Mutational Analysis of an Antibody Fv Against a CHC2 Zinc Finger Domain

The site addressed here poses a mixed chemical problem: exposed aromatic rings lie beside a lysine, an arginine and a loop rich in glutamate, so a binder must bury greasy surface while answering charges of both signs. The target is the CHC2 zinc finger domain-containing protein from Streptosporangiaceae. All structures and binding effects below are computed, not measured, and should be read as predictions.

Target sequence: MTSINDPLNDRELFLLKAASPILDVVREHVDLQPTEEGGVKGLCPFHEETIPSFHVTPERGTWYCFGCSNGGDVVRFVEKLNNLTYAEAAVFLLRRLSRPTPPQVEQLKKLVGAPLRSV

Starting Fv, VH then VL, each numbered sequentially: VH: QVQLQQSGAELVRPGTSVKVSCKASGYTSTDQSMQWIKQRPGQGLEWIGVIHEVLGVTDYNANFKGKATLTADKSSSIVYMQLSSLTSDDSAVYFCARPTSIDRGALEYWGQGTTLTVSS VL: DVVMTQTPLSLPVSLGDQASISCSSSQSLLRSNGTNFLHWYLQKPGQSPKLLIYKASNRASGVPDRFSGSGSGTYFTLKISRVEAEDLGVYFCSQSLNIPLTFGGGTKLEIK

Co-folded model of the target and the binder:
């Protein structure tokens, strides 16, 4: 059922994303400045540029870069940043949760955390 | 087959605003961004900005910040460009364009152009 | 912004001649994966630009093989091996490595 290659169903993935706000995760790696439209932008970590084209829309939980046409959710961001599979990126985000989290997220951590090294 | 249909020519007075539309049809969904380009008579091409049709994210050439505003109606696949505080320098043909599925920076599909004339 | 410089501004030819148009950029357009983000367009009178060449050397769909692109980094060339009447118009190069997209000033291909 749950494995490193497909560790989360849609409900579990939704809870993980809710516990990992995209702005908080991206801000650890990209210097983001406000835009007039209410989002933020910065230099893309996935391609070389000197003028910011990497956008985060926190209320949608998405990012998009006009310079390289890549985008996605917070899991996709981690996937590209660390050269991981989608499943490995989800595990990375779960291990990042060091604070008390909603009981459903804590139960999800238990399901995915066991035998991660076998991947 | 992708087609970009723009709204018709506009004749307007200085100081007013105008809104140009671009409707995409015949779609392949490799990139959902729409770009806008200005061409004054006998002159080169100037990039105005880009909008993502679904996400609504925009980015602009600094020369057009405050002049152009891009919006999208994601339910109808229509993108709009509003030009404000019009002057004679805004008289031009305006194109919407979209990249090929092969290369996201190569603009394979172009609208027919919308001619804007700002008369004093 | 990346500055694109085209030469010549005007290129008079006879039908059947070879034509050559140059484009240079203020920055390298070459990515580490070997891709050059340089494109060529033709705009005929009263028409929208049409994509001819993408990524320096790849012909767009429906473009005749008499059109070829070459070059890398900061210097690129578009060649037309035998000019036909339908090839007349203004040619633009553009870069898509960085926003804003920028275009060369154009080269008008016209009959002598």
């Amino acid at each position: 059922m749950t494995s490193i290659n497909d560790p989360l169903n849609d409900r579990e993935l939704f809870l993980l994303k809710a516990a990992s706000p995209i702005l908080d995760v991206v801000r650890e790696h990209v210097d983001l400045q406000p835009t007039e439209e209410g989002g933020v932008k910065g230099l893309c970590p996935f391609h070389e540029e000197t003028i910011p084209s990497f956008h985060v829309t926190p209320e949608r939980g998405t990012w998009y870069c006009f310079g390289c046409s890549n985008g996605g959710d917070v899991v996709r961001f981690v996937e590209k940043l660390n050269n991981l599979t989608y499943a490995e990126a989800a595990v990375f985000l779960l291990r990042r949760l060091s604070r008390p989290t909603p009981p459903q997220v804590e139960q999800l951590k238990k399901l995915v955390g066991a035998p991660l090294r076998s991947v | 087959q992708v087609q970009l249909q723009q709204s018709g020519a506009e004749l307007v007075r200085p100081g007013t605003s105008v809104k140009v539309s671009c409707k995409a049809s015949g779609y392949t969904s490799t990139d959902q961004s729409m770009q806008w380009i200005k061409q004054r008579p006998g002159q080169g091409l100037e990039w105005i900005g880009v909008i993502h049709e679904v996400l609504g994210v925009t980015d602009y050439n600094a020369n057009f910040k405050g002049k152009a505003t891009l919006t999208a109606d994601k339910s109808s696949s229509i993108v709009y460009m509003q030009l404000s505080s019009l002057t004679s320098d805004d008289s031009a043909v305006y194109f919407c364009a979209r990249p090929t599925s092969i290369d996201r920076g190569a603009l394979e599909y172009w609208g027919q152009g919308t001619t804007l004339t700002v008369s004093s | 912004d990346v500055v694109m410089t085209q030469t010549p501004l005007s290129l008079p030819v006879s039908l059947g001649d070879q034509a050559s148009i140059s484009c240079s950029s203020s920055q390298s357009l070459l990515r580490s994966n070997g891709t050059n983000f340089l494109h060529w367009y033709l705009q005929k009178p009263g028409q929208s630009p049409k994509l001819l060449i993408y990524k320096a050397s790849n012909r767009a769909s429906g473009v005749p093989d008499r059109f070829s692109g070459s070059g890398s980094g900061t210097y690129f060339t578009l060649k037309i091996s035998r000019v036909e009447a339908e090839d007349l118009g203004v040619y633009f190069c553009s870069q898509s490595l960085n926003i804003p997209l920028t275009f060369g000033g154009g080269t008008k291909l016209e009959i002598k």

In the starting model, VH supplies the main contacts. Asp59 forms a salt bridge with target Lys41 and a hydrogen bond to target His55. Val50 and Val57 pack against target Phe66, His52 and Leu55 against target Tyr64, and Asp31 hydrogen-bonds to target Tyr64 and Ser69. This design is the first incumbent.

1. The VH Val50Ile + VH Arg104Leu + VL Ile99Leu mutant's predicted grip on the target is far looser than before. Val50 (CDR-H2) packs on target Phe66, whereas Arg104 (CDR-H3) and VL Ile99 (CDR-L3) make only marginal contacts. The mutated residues cannot be placed reliably, so the cause stays open; the bulkier Ile50 may crowd the aromatic ring. The starting design remains the incumbent.

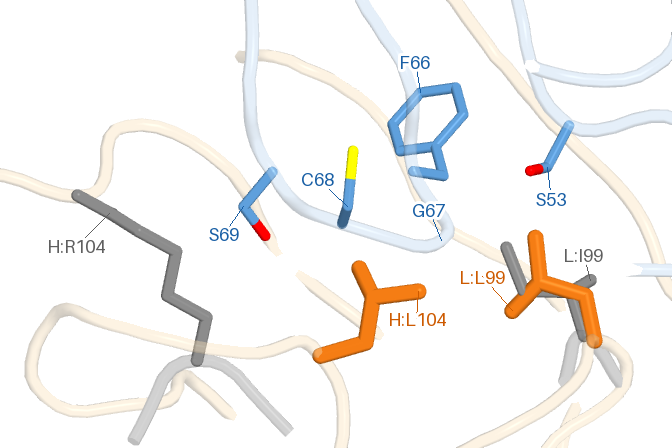
VH Arg104Leu and VL Ile99Leu laid onto the earlier design's pose, with the old side chains gray, the new ones orange and target residues Ser53, Phe66, Gly67, Cys68 and Ser69 blue. Here and below, any dashes link polar atoms that lie close in one sampled model; the text goes by what most predictions agree on, which may be fewer bonds.

2. VH Asp59Arg + VL Leu97Ile: predicted binding deteriorates sharply versus the incumbent. Asp59 (CDR-H2) holds the salt bridge to target Lys41, while VL Leu97 (CDR-L3) has no steady target contact. Arginine probably sets positive charge against positive charge at Lys41, although the new pose is uncertain. The incumbent is unchanged.

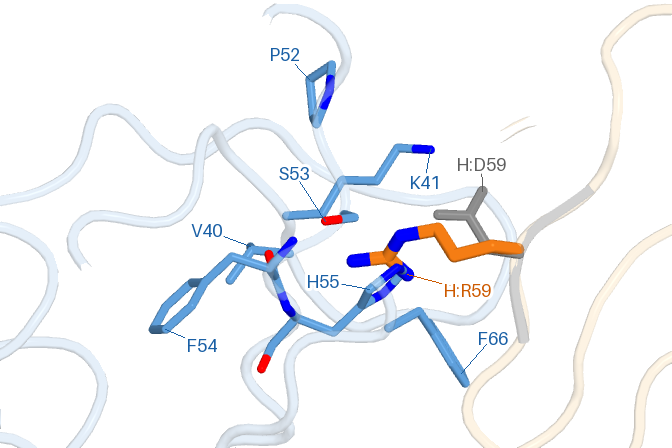
VH Asp59Arg laid onto the earlier design's pose, with target residues Lys41, His55 and Phe66 among those drawn.

3. With VH His52Asn + VL Asn33Asp + VL Leu97Trp, predicted binding improves. Asn52 (CDR-H2) packs on target Phe66 as well as Tyr64, and Trp97 gains packing on target Glu48. VL residue 33 (CDR-L1) touches nothing before or after. Elsewhere, VH Arg104 now packs on target His47 and its side chain bonds to the Glu48 backbone, while VH Asp31 loses its bond to Ser69. The broad tryptophan surface plausibly helps, but the three mutations are not separated. This mutant becomes the incumbent.

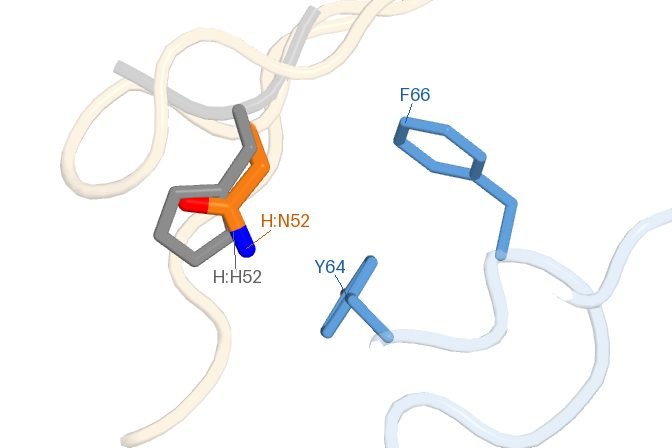
VH His52Asn beside target residues Tyr64 and Phe66.

4. The VH Ile102Pro + VL Thr35Ser mutant's predicted grip on the target is far looser than before. Ile102 (CDR-H3) packs on target Ser69 and hydrogen-bonds to it through its own backbone; VL Thr35 (CDR-L1) has no steady contact. Proline lacks the backbone N-H, which may disturb this loop, but the mutant's pose is too uncertain to confirm it. Mutant 3 stays the incumbent.

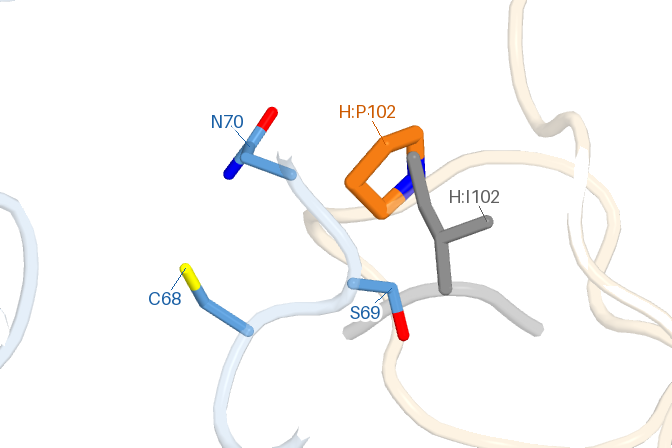
VH Ile102Pro beside target residues Cys68, Ser69 and Asn70.

5. VH Pro99Ile + VH Ile102Pro: predicted binding improves versus the incumbent. Both residues lie in CDR-H3. Ile99 gains a marginal touch on target Ser69, and Pro102 keeps its packing there but loses the backbone hydrogen bond. In exchange, the Arg104 backbone bonds to that of target Gly67, VL Arg31 packs on target Glu48, and the VL Ser32 backbone bonds to Glu48. Moving the proline may reshape the loop favorably; the pair must be judged together. This mutant is carried forward.

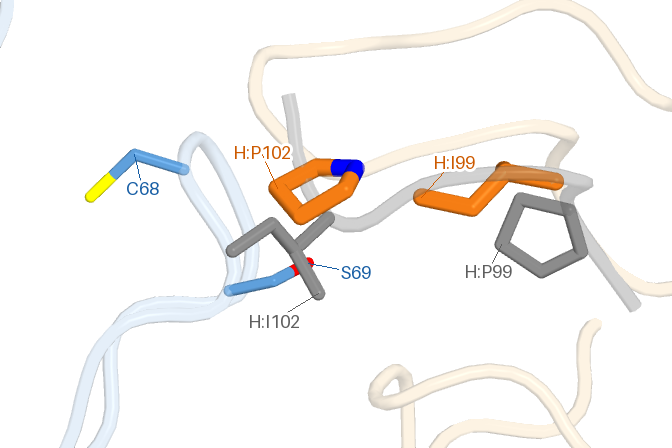
VH Pro99Ile and VH Ile102Pro beside target residues Cys68 and Ser69.

6. With VH Ser29Phe + VH Arg104His + VL Leu101Tyr, predicted binding weakens greatly. Arg104 bonds to the backbones of target Glu48 and Gly67 and packs on Gly67; Ser29 (CDR-H1) and VL Leu101 (CDR-L3) have no steady contact. Histidine is shorter and may not reach as arginine does, but the new side chains lack a dependable pose and two other mutations share the result. Mutant 5 remains the incumbent.

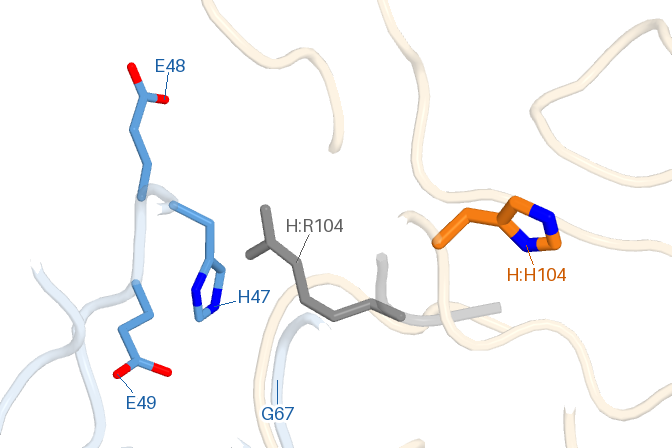
VH Arg104His beside target residues His47, Glu48, Glu49 and Gly67.

7. The VH Ser33Val + VH Asn52Leu + VL Asn98Thr mutant's predicted grip on the target is far looser than before. Ser33 (CDR-H1) grazes target Tyr64 and Phe66, Asn52 packs on both, and VL Asn98 (CDR-L3) hydrogen-bonds to target Thr50 and packs on Ile51. Threonine lacks the amide group of Asn98, a plausible loss, though no replacement is confidently positioned. Mutant 5 is retained.

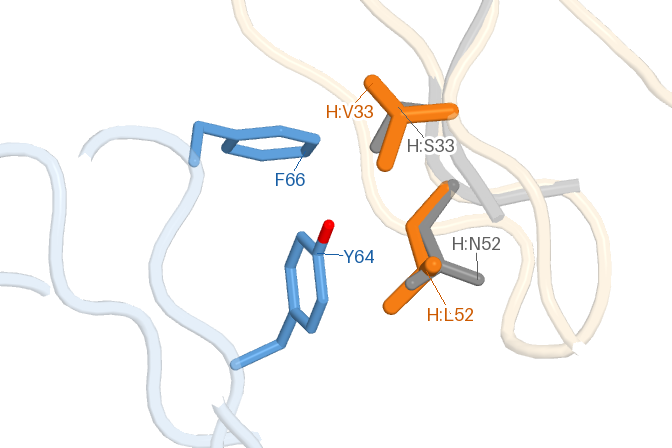
VH Ser33Val and VH Asn52Leu laid onto the earlier design's pose, with target residues Tyr64 and Phe66.

8. VH Ser33Asn + VL Ser32Arg: predicted binding deteriorates sharply versus the incumbent. Yet Asn33 gains a hydrogen bond to target Tyr64 and packs on Tyr64 and Phe66, and Arg32 (CDR-L1) exchanges hydrogen bonding to target Glu48 for a salt bridge. Neighboring VL Arg31 loses its packing on Glu48, perhaps because two adjacent positive charges repel. The contacts do not account for so large a drop. The incumbent stands.

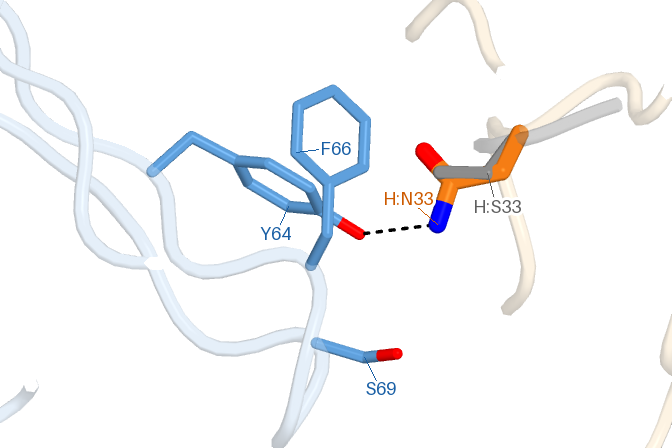
VH Ser33Asn beside target residues Tyr64, Phe66 and Ser69.

9. With VH Val50Met + VH Ile99Asn, predicted binding weakens greatly. Met50 still packs on target Phe66, but Asn99 loses the marginal touch on target Ser69. Nearby, VH Asn52 gives up Phe66 and Pro102 gives up Ser69. The larger methionine may displace its neighbors, although Ile99Asn could contribute equally. Mutant 5 is kept.

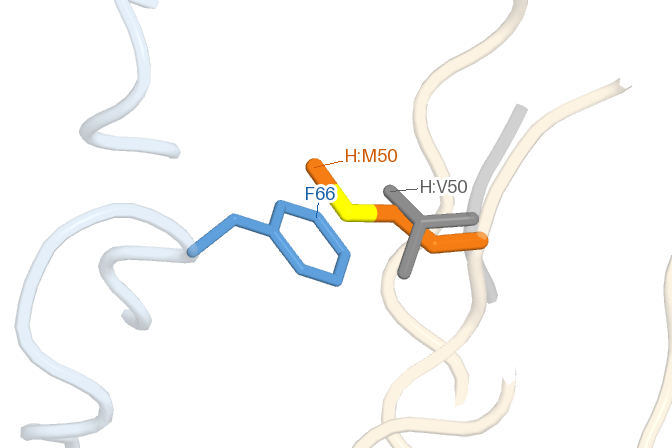
VH Val50Met beside target residue Phe66.

10. The VH Asn52Val + VH Leu55Ser + VH Asp103Thr mutant's predicted grip on the target is far looser than before. Asn52 packs on target Tyr64 and Phe66, Leu55 (CDR-H2) packs on Tyr64, and Asp103 (CDR-H3) skims Gly67 and Cys68. Serine offers less nonpolar surface to the tyrosine ring, a likely cost, but the mutated positions are poorly defined. The incumbent does not change.

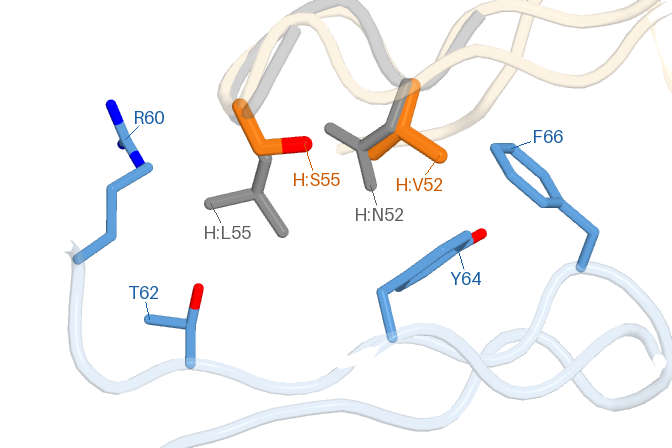
VH Asn52Val and VH Leu55Ser laid onto the earlier design's pose, with target residues Arg60, Thr62, Tyr64 and Phe66.

11. VH Thr58Ser + VH Asp59Phe + VL Ile99Leu: predicted binding deteriorates sharply versus the incumbent. Thr58 (CDR-H2) lightly touches target Glu37, His55 and Phe66; VL Ile99 lightly touches Ile51 and Pro52. Asp59 is the stronger contact, and phenylalanine has no charge with which to answer Lys41. That is the likeliest loss, though not an isolated one. Mutant 5 continues.

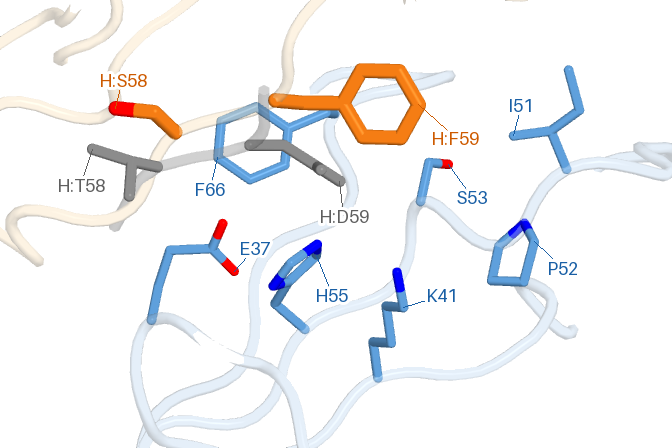
VH Thr58Ser and VH Asp59Phe, with target residues Glu37, Lys41, His55 and Phe66 among those drawn.

12. With VH Ser33Val + VL Arg31Tyr + VL Ile99Pro, predicted binding weakens greatly. VL Arg31 (CDR-L1) packs on target Glu48, while VH Ser33 and VL Ile99 make slight contacts. Tyrosine removes a positive charge beside an acidic residue, which may matter; the uncertain pose leaves the three effects entangled. The incumbent is unaltered.

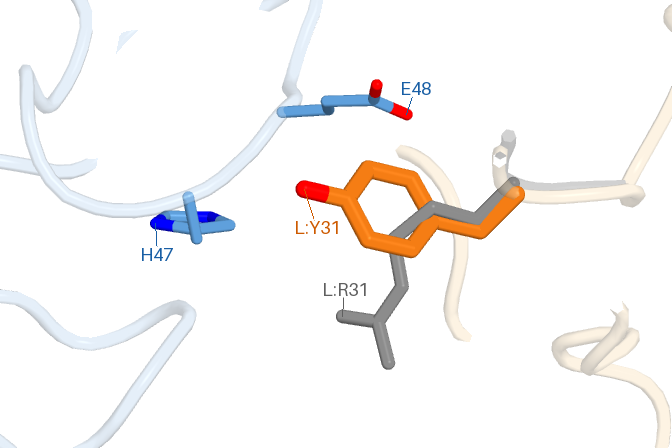
VL Arg31Tyr laid onto the earlier design's pose, with target residues His47 and Glu48.

13. The VH Ser33Ile + VH Asp59Thr mutant's predicted grip on the target is far looser than before. Threonine is polar but uncharged, so it cannot replace the Asp59 salt bridge to target Lys41. Ile33 also puts a bulky nonpolar group where serine grazes Tyr64 and Phe66, so blame cannot be divided. Mutant 5 holds its place.

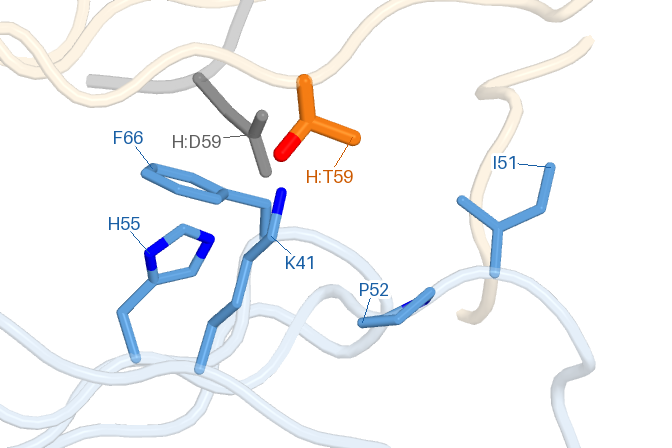
VH Asp59Thr, with target residues Lys41, His55 and Phe66 among those drawn.

14. VH Val57Phe + VH Thr58Asn + VH Pro102Asp: predicted binding deteriorates sharply versus the incumbent. Val57 (CDR-H2) packs on target His55, Tyr64 and Phe66, Thr58 brushes the same region, and Pro102 packs on Ser69. Phenylalanine may be too large for the space valine fills, but none of the new contacts can be read with confidence. The incumbent persists.

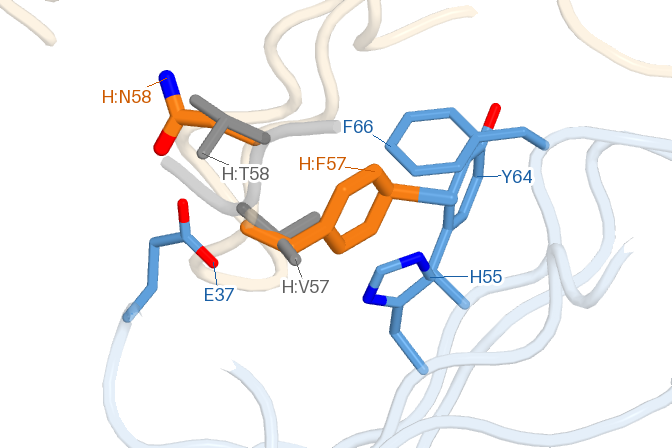
VH Val57Phe and VH Thr58Asn beside target residues Glu37, His55, Tyr64 and Phe66.

15. With VH Asp59Lys + VH Ile99Val + VH Pro102Ala, predicted binding weakens greatly. Lysine at 59 would face target Lys41 with like charge, the probable main fault. Ile99 and Pro102 both meet target Ser69, and their smaller replacements may add to the loss. Mutant 5 remains the reference.

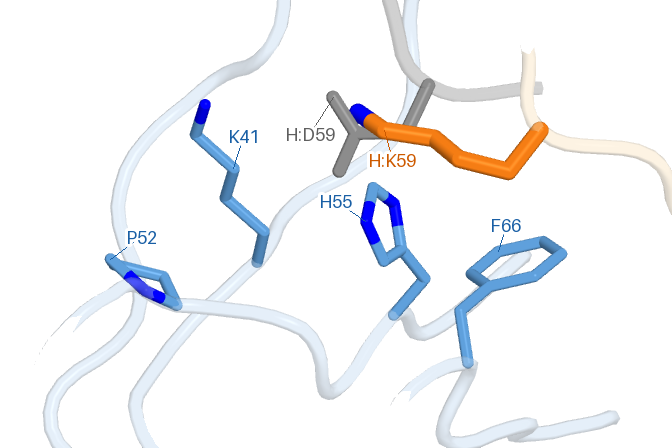
VH Asp59Lys beside target residues Lys41, Pro52, His55 and Phe66.

16. The VH Gln32Asn + VH Ser101Glu + VL Phe37Tyr mutant's predicted grip on the target is tighter than before. None of the new residues, in CDR-H1, CDR-H3 and CDR-L1 respectively, steadily touches the target; Gln32 had only grazed Tyr64. Instead, the VL Arg31 side chain bonds to the Glu48 backbone and Trp97 packs on Glu48 and Glu49, while VH Arg104 loses its bonds to Glu48 and Gly67. The effect appears indirect, and the contacts do not show how it arises. This mutant becomes the incumbent.

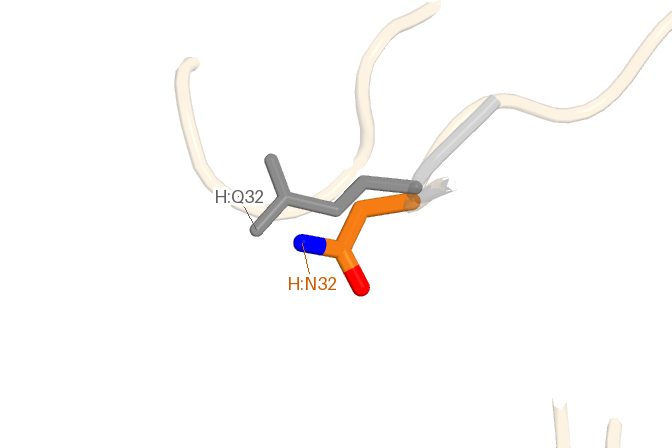
VH Gln32Asn, with no target residue close enough to be drawn.

17. VL Ser32Val + VL Asn98Arg + VL Ile99Thr: predicted binding deteriorates sharply versus the incumbent. The Ser32 backbone bonds to target Glu48, the Asn98 side chain bonds to Thr50 and the Ile51 backbone, and Ile99 packs on Ile51 and Ser53. Arginine lacks asparagine's compact amide, and threonine is less greasy than isoleucine; either change could hurt, but the pose is unreliable. Mutant 16 stays in place.

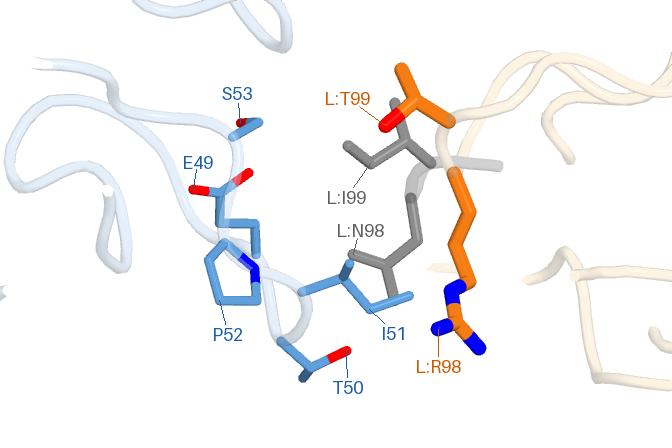
VL Asn98Arg and VL Ile99Thr beside target residues Glu49, Thr50, Ile51, Pro52 and Ser53.

Mutant 16 is the overall best, with predicted binding far better than that of the starting design and a moderately confident modelled interface.

Final Fv, VH then VL: VH: QVQLQQSGAELVRPGTSVKVSCKASGYTSTDNSMQWIKQRPGQGLEWIGVINEVLGVTDYNANFKGKATLTADKSSSIVYMQLSSLTSDDSAVYFCARITEPDRGALEYWGQGTTLTVSS VL: DVVMTQTPLSLPVSLGDQASISCSSSQSLLRSDGTNYLHWYLQKPGQSPKLLIYKASNRASGVPDRFSGSGSGTYFTLKISRVEAEDLGVYFCSQSWNIPLTFGGGTKLEIK

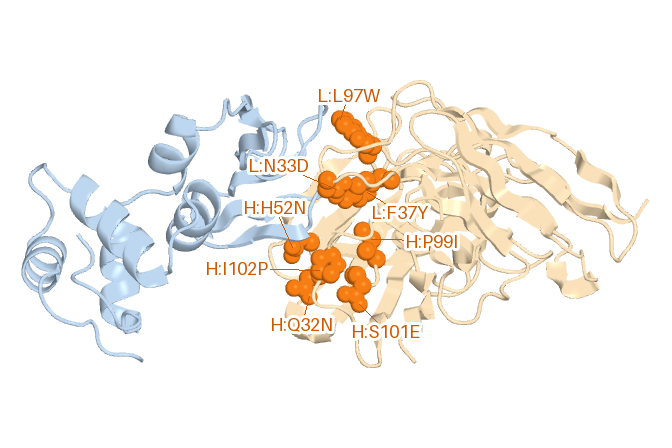
The whole final complex, with the target pale blue, the binder pale orange and the side chains that differ from the start shown as orange spheres.

What this target wants from a binder, as far as the predictions favor, is an acid, compact nonpolar groups and a well-matched light chain. VH position 59 needs aspartate opposite target Lys41 and His55: Arg, Phe, Thr and Lys all accompany large losses, though never alone. Around target Tyr64 and Phe66, the predictions favor valine at VH 50 and 57, leucine at 55, small polar serine at 33 and asparagine at 52. Larger groups at 50 or 57, serine at 55, and aliphatic groups at 33 or 52 are best avoided. Asparagine at 33 also fares poorly despite its added contacts.

On VL, the favored set is Arg31 and Trp97 near target Glu48, Asn98 at Thr50 and Ile51, and Ile99 against Ile51 and Ser53. Leu, Pro and Thr at 99 all appear in weakened mutants. In CDR-H3, Ile99 and Pro102 work as a pair, whereas Pro102 without Ile99 does not, with VL Thr35Ser as a confounder. Arg104 is unresolved: Leu and His coincide with losses, yet the best design no longer relies on its contacts. VH Lys74 still sits near target Arg60, an untested like-charge pairing. Because nearly every lesson comes from combined mutations, single mutants would be the clearest next test.